# Minibinder mutations against a Pseudomonas TnsA endonuclease N-terminal domain-containing protein

Target sequence: MSKKSTKQATPSNALIAQMRNRGSVRSSIWHVYSLKANNDLILESHREVAHWLIYLEFDPSIVAFWKPQGEEFNADQRGGRKVKLDAIATNVEGLIEWHEVKPGYIDDLEAHEQLKVQKELAQAAGALYRLFDESTRDARHYQVMPLLRLANFVALTRWSVDINATEALLFQTVGLNRTGTIGSLAQILPNLDMTELVGGLSRLAIKGQVELTIDAFTPNLQTTWSCKVERP

Starting binder, 88 residues: MEELFEELLELIEEAIEEAKEKYDFDDEDFEDFKASLELVYFLGKKVYEFGKNGNIPPEEVKEQYEQLNLQVKEIVDEYVEYIKEKKK

The two are predicted to dock like this:
Amino acid sequence: MSKKSTKQATPSNALIAQMRNRGSVRSSIWHVYSLKANNDLILESHREVAHWLIYLEFDPSIVAFWKPQGEEFNADQRGGRKVKLDAIATNVEGLIEWHEVKPGYIDDLEAHEQLKVQKELAQAAGALYRLFDESTRDARHYQVMPLLRLANFVALTRWSVDINATEALLFQTVGLNRTGTIGSLAQILPNLDMTELVGGLSRLAIKGQVELTIDAFTPNLQTTWSCKVERP
Amino acid sequence: MEELFEELLELIEEAIEEAKEKYDFDDEDFEDFKASLELVYFLGKKVYEFGKNGNIPPEEVKEQYEQLNLQVKEIVDEYVEYIKEKKK
Repeated sequence: MSKKSTKQATPSNALIAQMRNRGSVRSSIWHVYSLKANNDLILESHREVAHWLIYLEFDPSIVAFWKPQGEEFNADQRGGRKVKLDAIATNVEGLIEWHEVKPGYIDDLEAHEQLKVQKELAQAAGALYRLFDESTRDARHYQVMPLLRLANFVALTRWSVDINATEALLFQTVGLNRTGTIGSLAQILPNLDMTELVGGLSRLAIKGQVELTIDAFTPNLQTTWSCKVERP
Repeated sequence: MEELFEELLELIEEAIEEAKEKYDFDDEDFEDFKASLELVYFLGKKVYEFGKNGNIPPEEVKEQYEQLNLQVKEIVDEYVEYIKEKKK
């Protein structure tokens, strides 16, 4: 029998949705493969630090990062103030960046003082200080899921024996064509597996060599790309 | 694992049919919607190939299809919300 029914029975749909919601509650833990962290990340989907790490993965100014595993950097031995960093990164200029994710929506006096101390300590250590706050979150929240979708392609290409050659081919092809869509790139390279095309292109974007247009529907065949590598 | 891939295909087909019947997509939006689901299909196909070839273990194959099923639902929800806002 065809399992295709536009009038699918409500109880079985509800059961399937319930099982997915149960998995979603359990999968409020995201398993994300990161090229920049060179590791799998275990992220809690409700935490803003998880969103920030996804943004860092696709930030062309960032070469590498890691998430401290709860380590605290004590500003003084017994002053009682402790400094936690939500991410530490190396940028394209080779500088160290200290990243702090501000909780949700409220600045209180202690939060302001702690951020000031963290900024001063970063400056003293010669590190740049970056803050992910409510305004950044509100401006970019729509990008989290599209970026995760791209990351799924990247993660899967790990098991592709020819991904390095595919990435090199894509790098050459985007350099010659300068701009296009995923669809136009597929027409130029019609024998390339679509998963490797999107995954390889996403690898280029992670490395800052290509810029992808990110909207709520990314990726699809109309997703645009532009080469960010200058011509010789 | 063939069953997991077939379940994904059915979910995609159902999403396309429901969208065409239930919502007033213009041609351009509907093509973009289908294209987004087509990329999920290519991911599912690759998961099948890697699972068949032993590149990834069976428990990870299952996890990958669970993620893809959620991605289909998310794409549908995002496009449906988009169409509803566009009609206002």

All structures and binding outcomes here were predicted by computer, not measured.

## E13→V, D32→Y and L39→E

In the binder's second helix, L39 lay against the target's V198, P219 and N220, while D32 only grazed the target. E13, in the first helix, had no stable contact.

The variant was predicted to weaken binding sharply, and no reliable complex emerged. Placing a carboxylate against the nonpolar V198 and P219 was the likeliest cause, though the mutations were not tested separately.

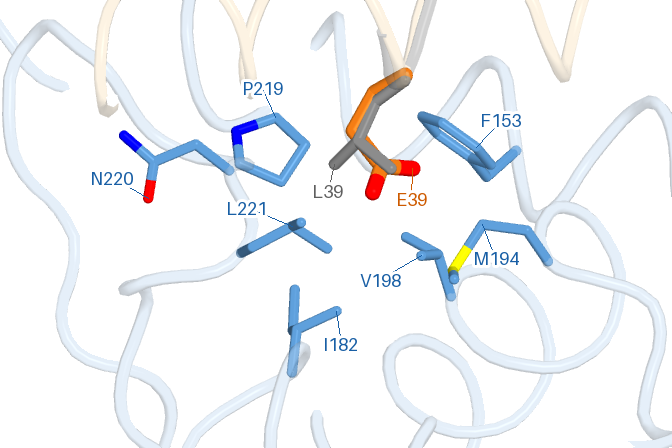
L39→E overlaid on the earlier pose, with the old side chain gray, the new one orange and target residues, including V198, P219 and N220, blue. The close-ups each come from a single predicted structure, whose polar contacts are dashed; the discussion ignores those that don't recur across predictions.

## K46→H and F50→Q

Further along the second helix, K46 formed salt bridges with the target's D193 and E196 and touched T195. F50 rested on the target's L156, W159 and S160.

The predicted effect was strongly negative. H46 still touched T195 and hydrogen-bonded to D193, but the salt bridges were gone, and Q50 found no lasting partner. Binder P57 gained contact with W159, which apparently could not offset losing both a positive charge and an aromatic ring.

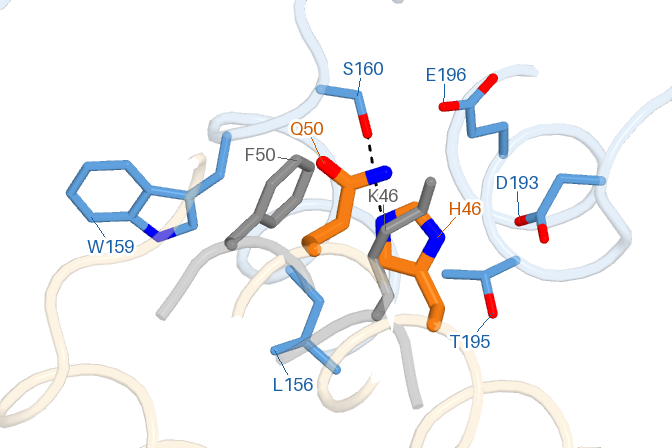
K46→H and F50→Q with target L156, W159, D193 and E196.

## L43→V and Y82→E

Binder L43, in the second helix, touched the target's F153. Y82, in the third, leaned on the target's F217.

Predicted binding fell steeply. The binder shifted, with V43 touching F153 and L156 and E82 still against F217. Even a new salt bridge from binder E60 to target R158 did not compensate. Glutamate probably made a poorer partner for F217 than tyrosine's ring, and the shorter valine may have fitted less well.

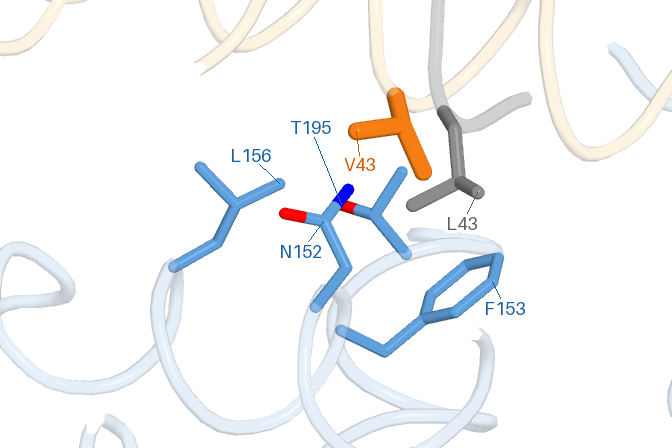
L43→V with target N152, F153, L156 and T195.

## V47→I, K52→V and L70→E

Of these binder residues, only V47 had a consistent contact, with the target's L156. K52 lay at the end of the second helix and L70 in the third.

These mutations were predicted to weaken binding greatly. The pose moved, yet I47 still touched L156, and neither V52 nor E70 engaged the target. The contacts did not explain the loss.

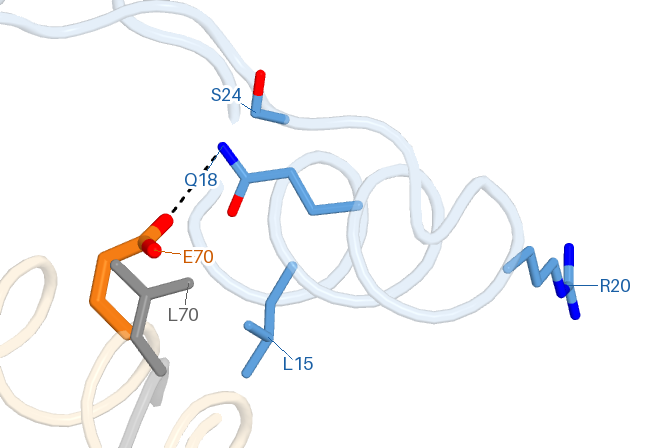
L70→E with target L15, Q18, R20 and S24.

## F42→L and K46→Y

Binder F42 sat against the target's M194 and made a backbone hydrogen bond to T195. One helical turn away, K46 paired with the target's acidic D193 and E196.

The pair had a large negative predicted effect, leaving no credible bound pose. Leucine offered M194 less surface, and tyrosine brought bulk without positive charge to an acidic patch. Either could have been responsible.

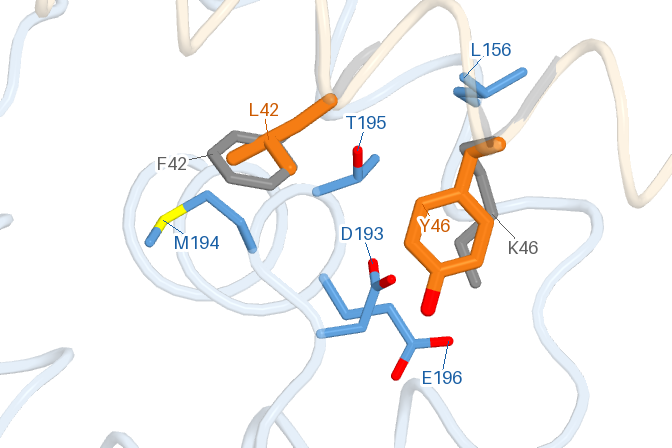
F42→L and K46→Y overlaid on the earlier pose, with target D193, M194, T195 and E196.

## E14→D, S36→D and E38→T

In the binder's second helix, S36 hydrogen-bonded to the target's F217 backbone and to N220, while E38 just brushed L221. E14, in the first helix, had no regular partner.

Binding was predicted to be much weaker, and the complex could not be placed with confidence. S36→D was the main suspect: serine's hydroxyl can donate a hydrogen bond to a backbone carbonyl, whereas a charged aspartate cannot.

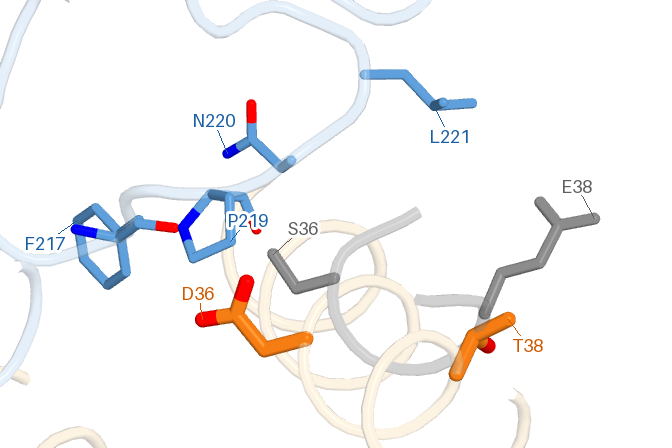
S36→D and E38→T with target F217, P219, N220 and L221.

## E17→Q, D32→L and E78→D

Binder E78, in the third helix, lay against the target's F217. D32 skimmed the target's N220 and Q222, and E17 made no stable contact.

The predicted effect was again strongly negative. In a shifted pose, L32 reached F217 and Q222, D78 exchanged F217 for a salt bridge with the target's R149, and Q17 stayed unengaged. These reasonable-looking contacts gave no clear reason for the decline.

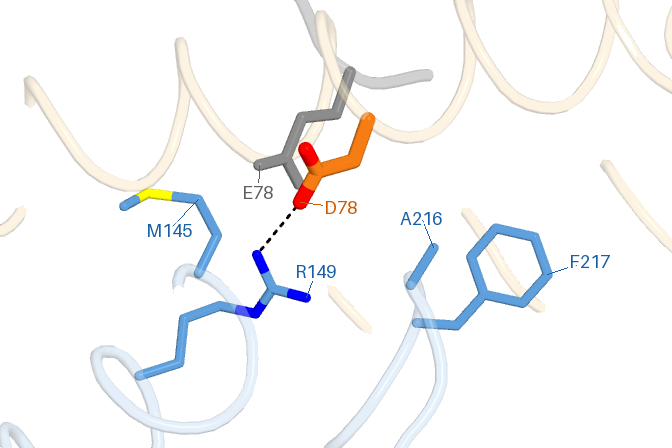
E78→D with target M145, R149, A216 and F217.

## A35→P, Q71→N and E74→R

Binder A35 touched the target's L221. On the third helix, Q71 rested against target R149 and hydrogen-bonded to N152, while E74 touched M145 and formed a salt bridge with R149.

Predicted binding dropped severely, with no dependable pose. Each mutation carried a plausible cost: proline disrupts helices, asparagine has less reach than glutamine, and arginine would put a positive charge beside R149.

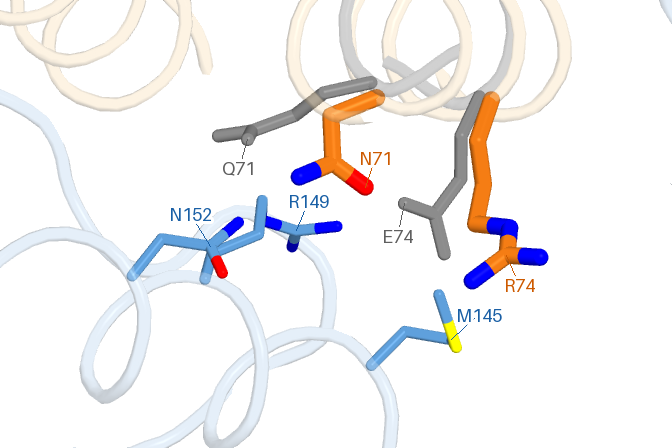
Q71→N and E74→R overlaid on the earlier pose, with target M145, R149 and N152.

## E17→R and I56→E

I56, in the loop between the binder's second and third helices, lay on the target's W159. E17 had no lasting target contact.

This variant was predicted to weaken binding drastically and yielded no trustworthy complex. A charged glutamate probably suited the tryptophan's broad nonpolar face poorly, although a contribution from R17 could not be excluded.

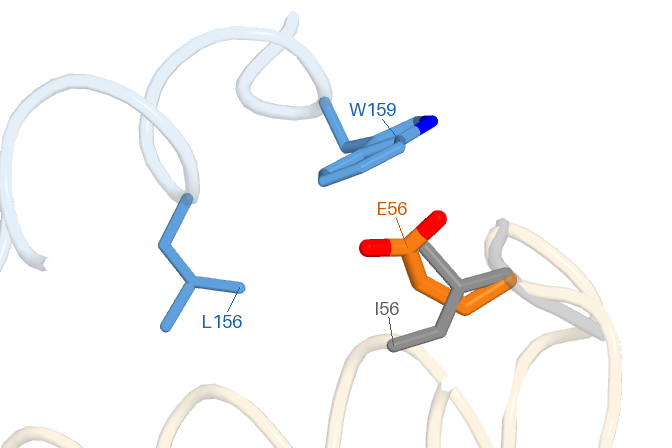
I56→E overlaid on the earlier pose, with target L156 and W159.

## L39→M, F50→W and L70→Q

Binder L39 contacted the target's V198, P219 and N220, and F50 covered L156, W159 and S160. L70 had no consistent partner.

Together the mutations were predicted to strengthen binding, and the variant became the current lead. With the binder repositioned, M39 touched the target's F153, M194, P219, N220 and L221. W50 kept the phenylalanine's partners and added E196, while Q70 met target S28. Flexible methionine and the larger tryptophan ring may have filled their nonpolar sites better, but no single mutation could be credited.

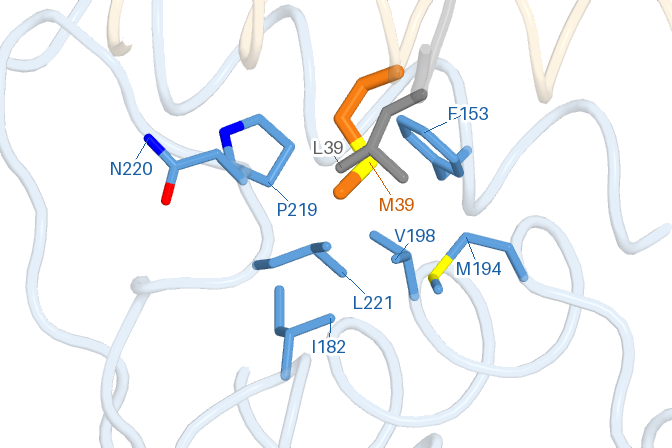
L39→M with target F153, M194, P219, N220 and L221.

## S36→D and Y79→H

In the current lead, S36 hydrogen-bonded to the backbone of the target's F217, and third-helix Y79 lay against the same residue.

The predicted effect was negative and large. H79 stayed on F217, but D36 lost the hydrogen bond and only skirted that loop. As the binder moved, its D32, A35 and M39 lost contacts with the loop too. Both variants carrying D36 had fared badly, suggesting that aspartate was a poor substitute for the hydroxyl, though neither isolated it.

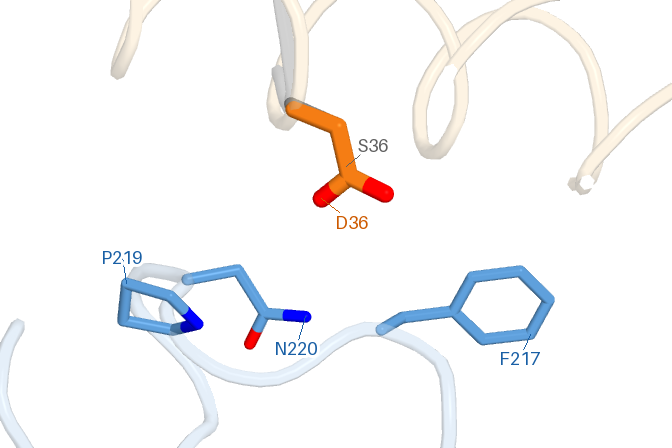
S36→D with target F217, P219 and N220, the previous binder overlaid on the new pose.

## K46→N, E63→Q and E74→H

The current lead's K46 formed a salt bridge with target D193 and touched T195. In its third helix, E63 hydrogen-bonded to target H31, and E74 hydrogen-bonded to S28 and touched M145.

This combination was predicted to weaken binding considerably. The pose changed: N46 hydrogen-bonded to T195, Q63 kept H31, and H74 lay against the target's W30 and M145. Binder Q64 and Q67 lost their hold on L156 and H31, respectively. Removing lysine's reach and charge, or E74's hydrogen bond, may have contributed.

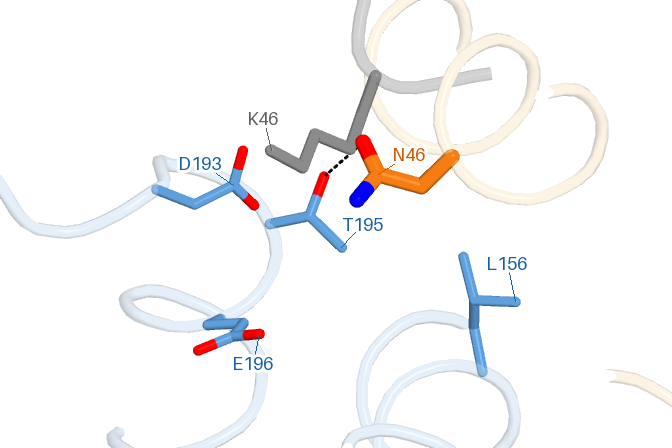
K46→N with target L156, D193, T195 and E196.

## S36→F and I75→V

Binder S36 supplied its hydrogen bond to the target's F217 backbone, while I75, in the third helix, touched target R149.

Predicted binding weakened. F36 reached the target's M145, R149 and F217 and made a backbone hydrogen bond to T218, whereas V75 only grazed M145. The binder shifted, its A35 leaving N220 and its M39 leaving M194. The bulky ring probably gained its contacts at the expense of the surrounding fit.

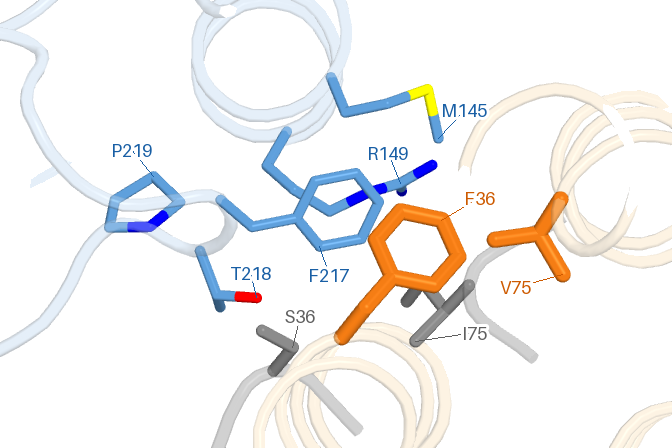
S36→F and I75→V with target M145, R149, F217 and T218.

## E38→S, L43→I and E59→Y

Binder L43 rested on the target's F153. E38 had no stable contact, and E59, at the start of the third helix, only brushed target N13.

The predicted effect was negative. I43 touched L156 instead of F153, neither S38 nor Y59 found a partner, and in the altered pose binder K46 lost its packing against D193. Isoleucine, like the valine tried earlier, branches close to the backbone, a shape that may have fitted position 43 poorly.

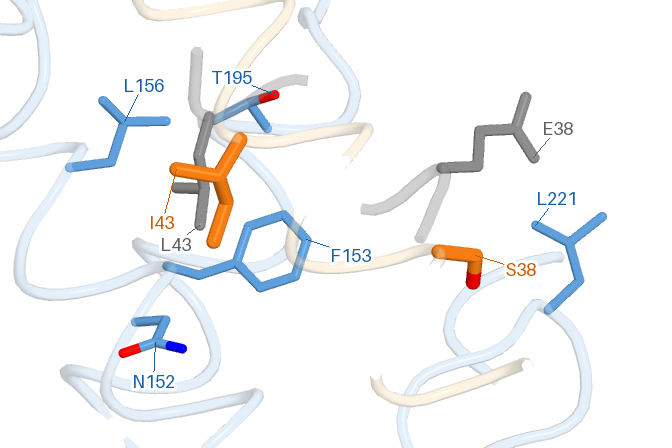
E38→S and L43→I with target F153, L156, T195 and L221.

## L43→Q and I56→M

In the current lead, L43 contacted the target's F153, and the loop residue I56 contacted its W159.

The variant was predicted to strengthen binding and took over as the current lead, keeping M39, W50 and Q70. Q43 touched both F153 and L156 and made a backbone hydrogen bond with T195, while M56 stayed on W159. Glutamine's longer, flexible chain may have combined packing with polar contact, and methionine may have adapted well to the tryptophan ring. Their separate effects were unknown. The gain came despite a shift that cost binder K46 its D193 salt bridge, V47 its L156 contact and W50 its E196 contact.

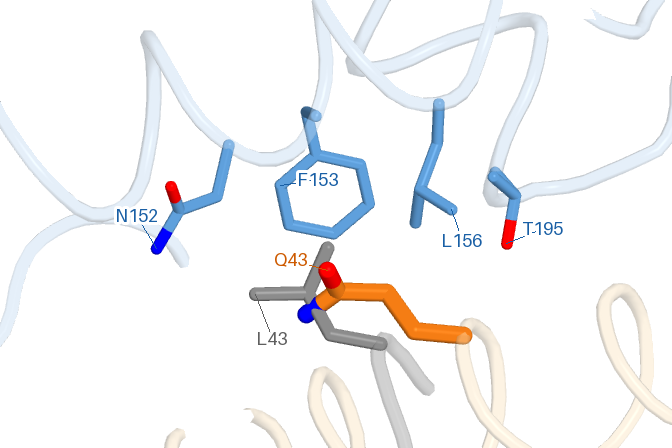
L43→Q with target N152, F153, L156 and T195.

## D29→Y, A35→G and P57→I

In the current lead's second helix, D29 lightly touched the target's K7 and A35 sat against N220. P57, in the following loop, lay on target W159.

A large negative effect was predicted, with no convincing pose. Glycine could have loosened the helix, losing proline could have relaxed the loop, and tyrosine removed a negative charge near K7. The variant could not distinguish these explanations.

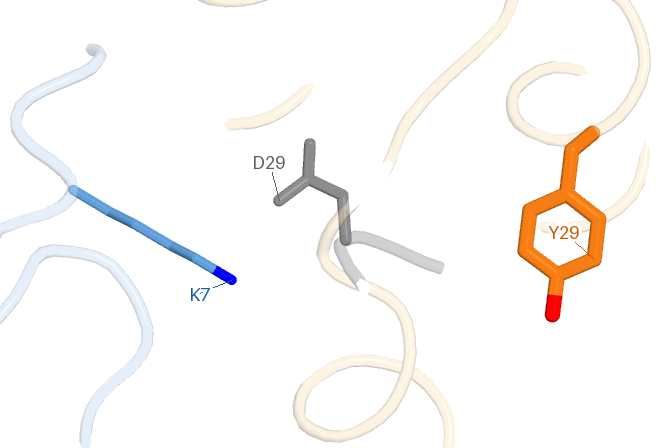
D29→Y overlaid on the earlier pose, with target K7.

## The resulting design and the target's preferences

The best design carried L39→M, L43→Q, F50→W, I56→M and L70→Q. Its interface was modelled with confidence, and it was predicted to bind far more strongly than the starting binder.

Final sequence: MEELFEELLELIEEAIEEAKEKYDFDDEDFEDFKASLEMVYFQGKKVYEWGKNGNMPPEEVKEQYEQLNQQVKEIVDEYVEYIKEKKK

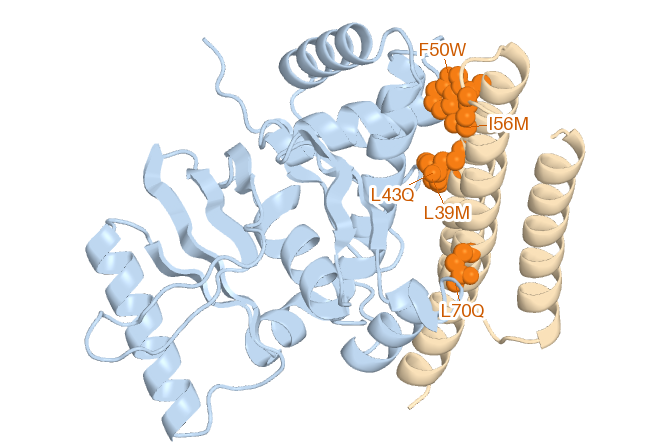
The final complex, with the target pale blue, the binder pale orange and side chains differing from the start as orange spheres.

The predictions favored a second helix combining nonpolar packing with a few polar anchors. Methionine at binder position 39 fitted among the target's F153, M194, V198 and P219, with F42 alongside on M194. Glutamine at 43 spanned F153 and L156. Around the target's W159, they favored aromatic or nonpolar side chains: W50, M56 and P57. Small binder residues, A35 and S36, suited the F217–N220 loop, with serine hydrogen-bonding to its backbone. Lysine remained preferred at 46, beside target D193 and E196, even without a final salt bridge.

On the third helix, Y79 and Y82 lay against the target's F217, and Q70 touched R22. Acidic binder residues met basic target ones: E74 with R22, E78 with R149 and, from the second helix, D32 with K7.

The predictions argued against acidic residues at binder positions 36, 39, 56 and 82, proline or glycine at 35, phenylalanine at 36, valine or isoleucine at 43, glutamine at 50, and replacing K46 or E74. Because every variant combined mutations, these preferences remained inferences about individual positions.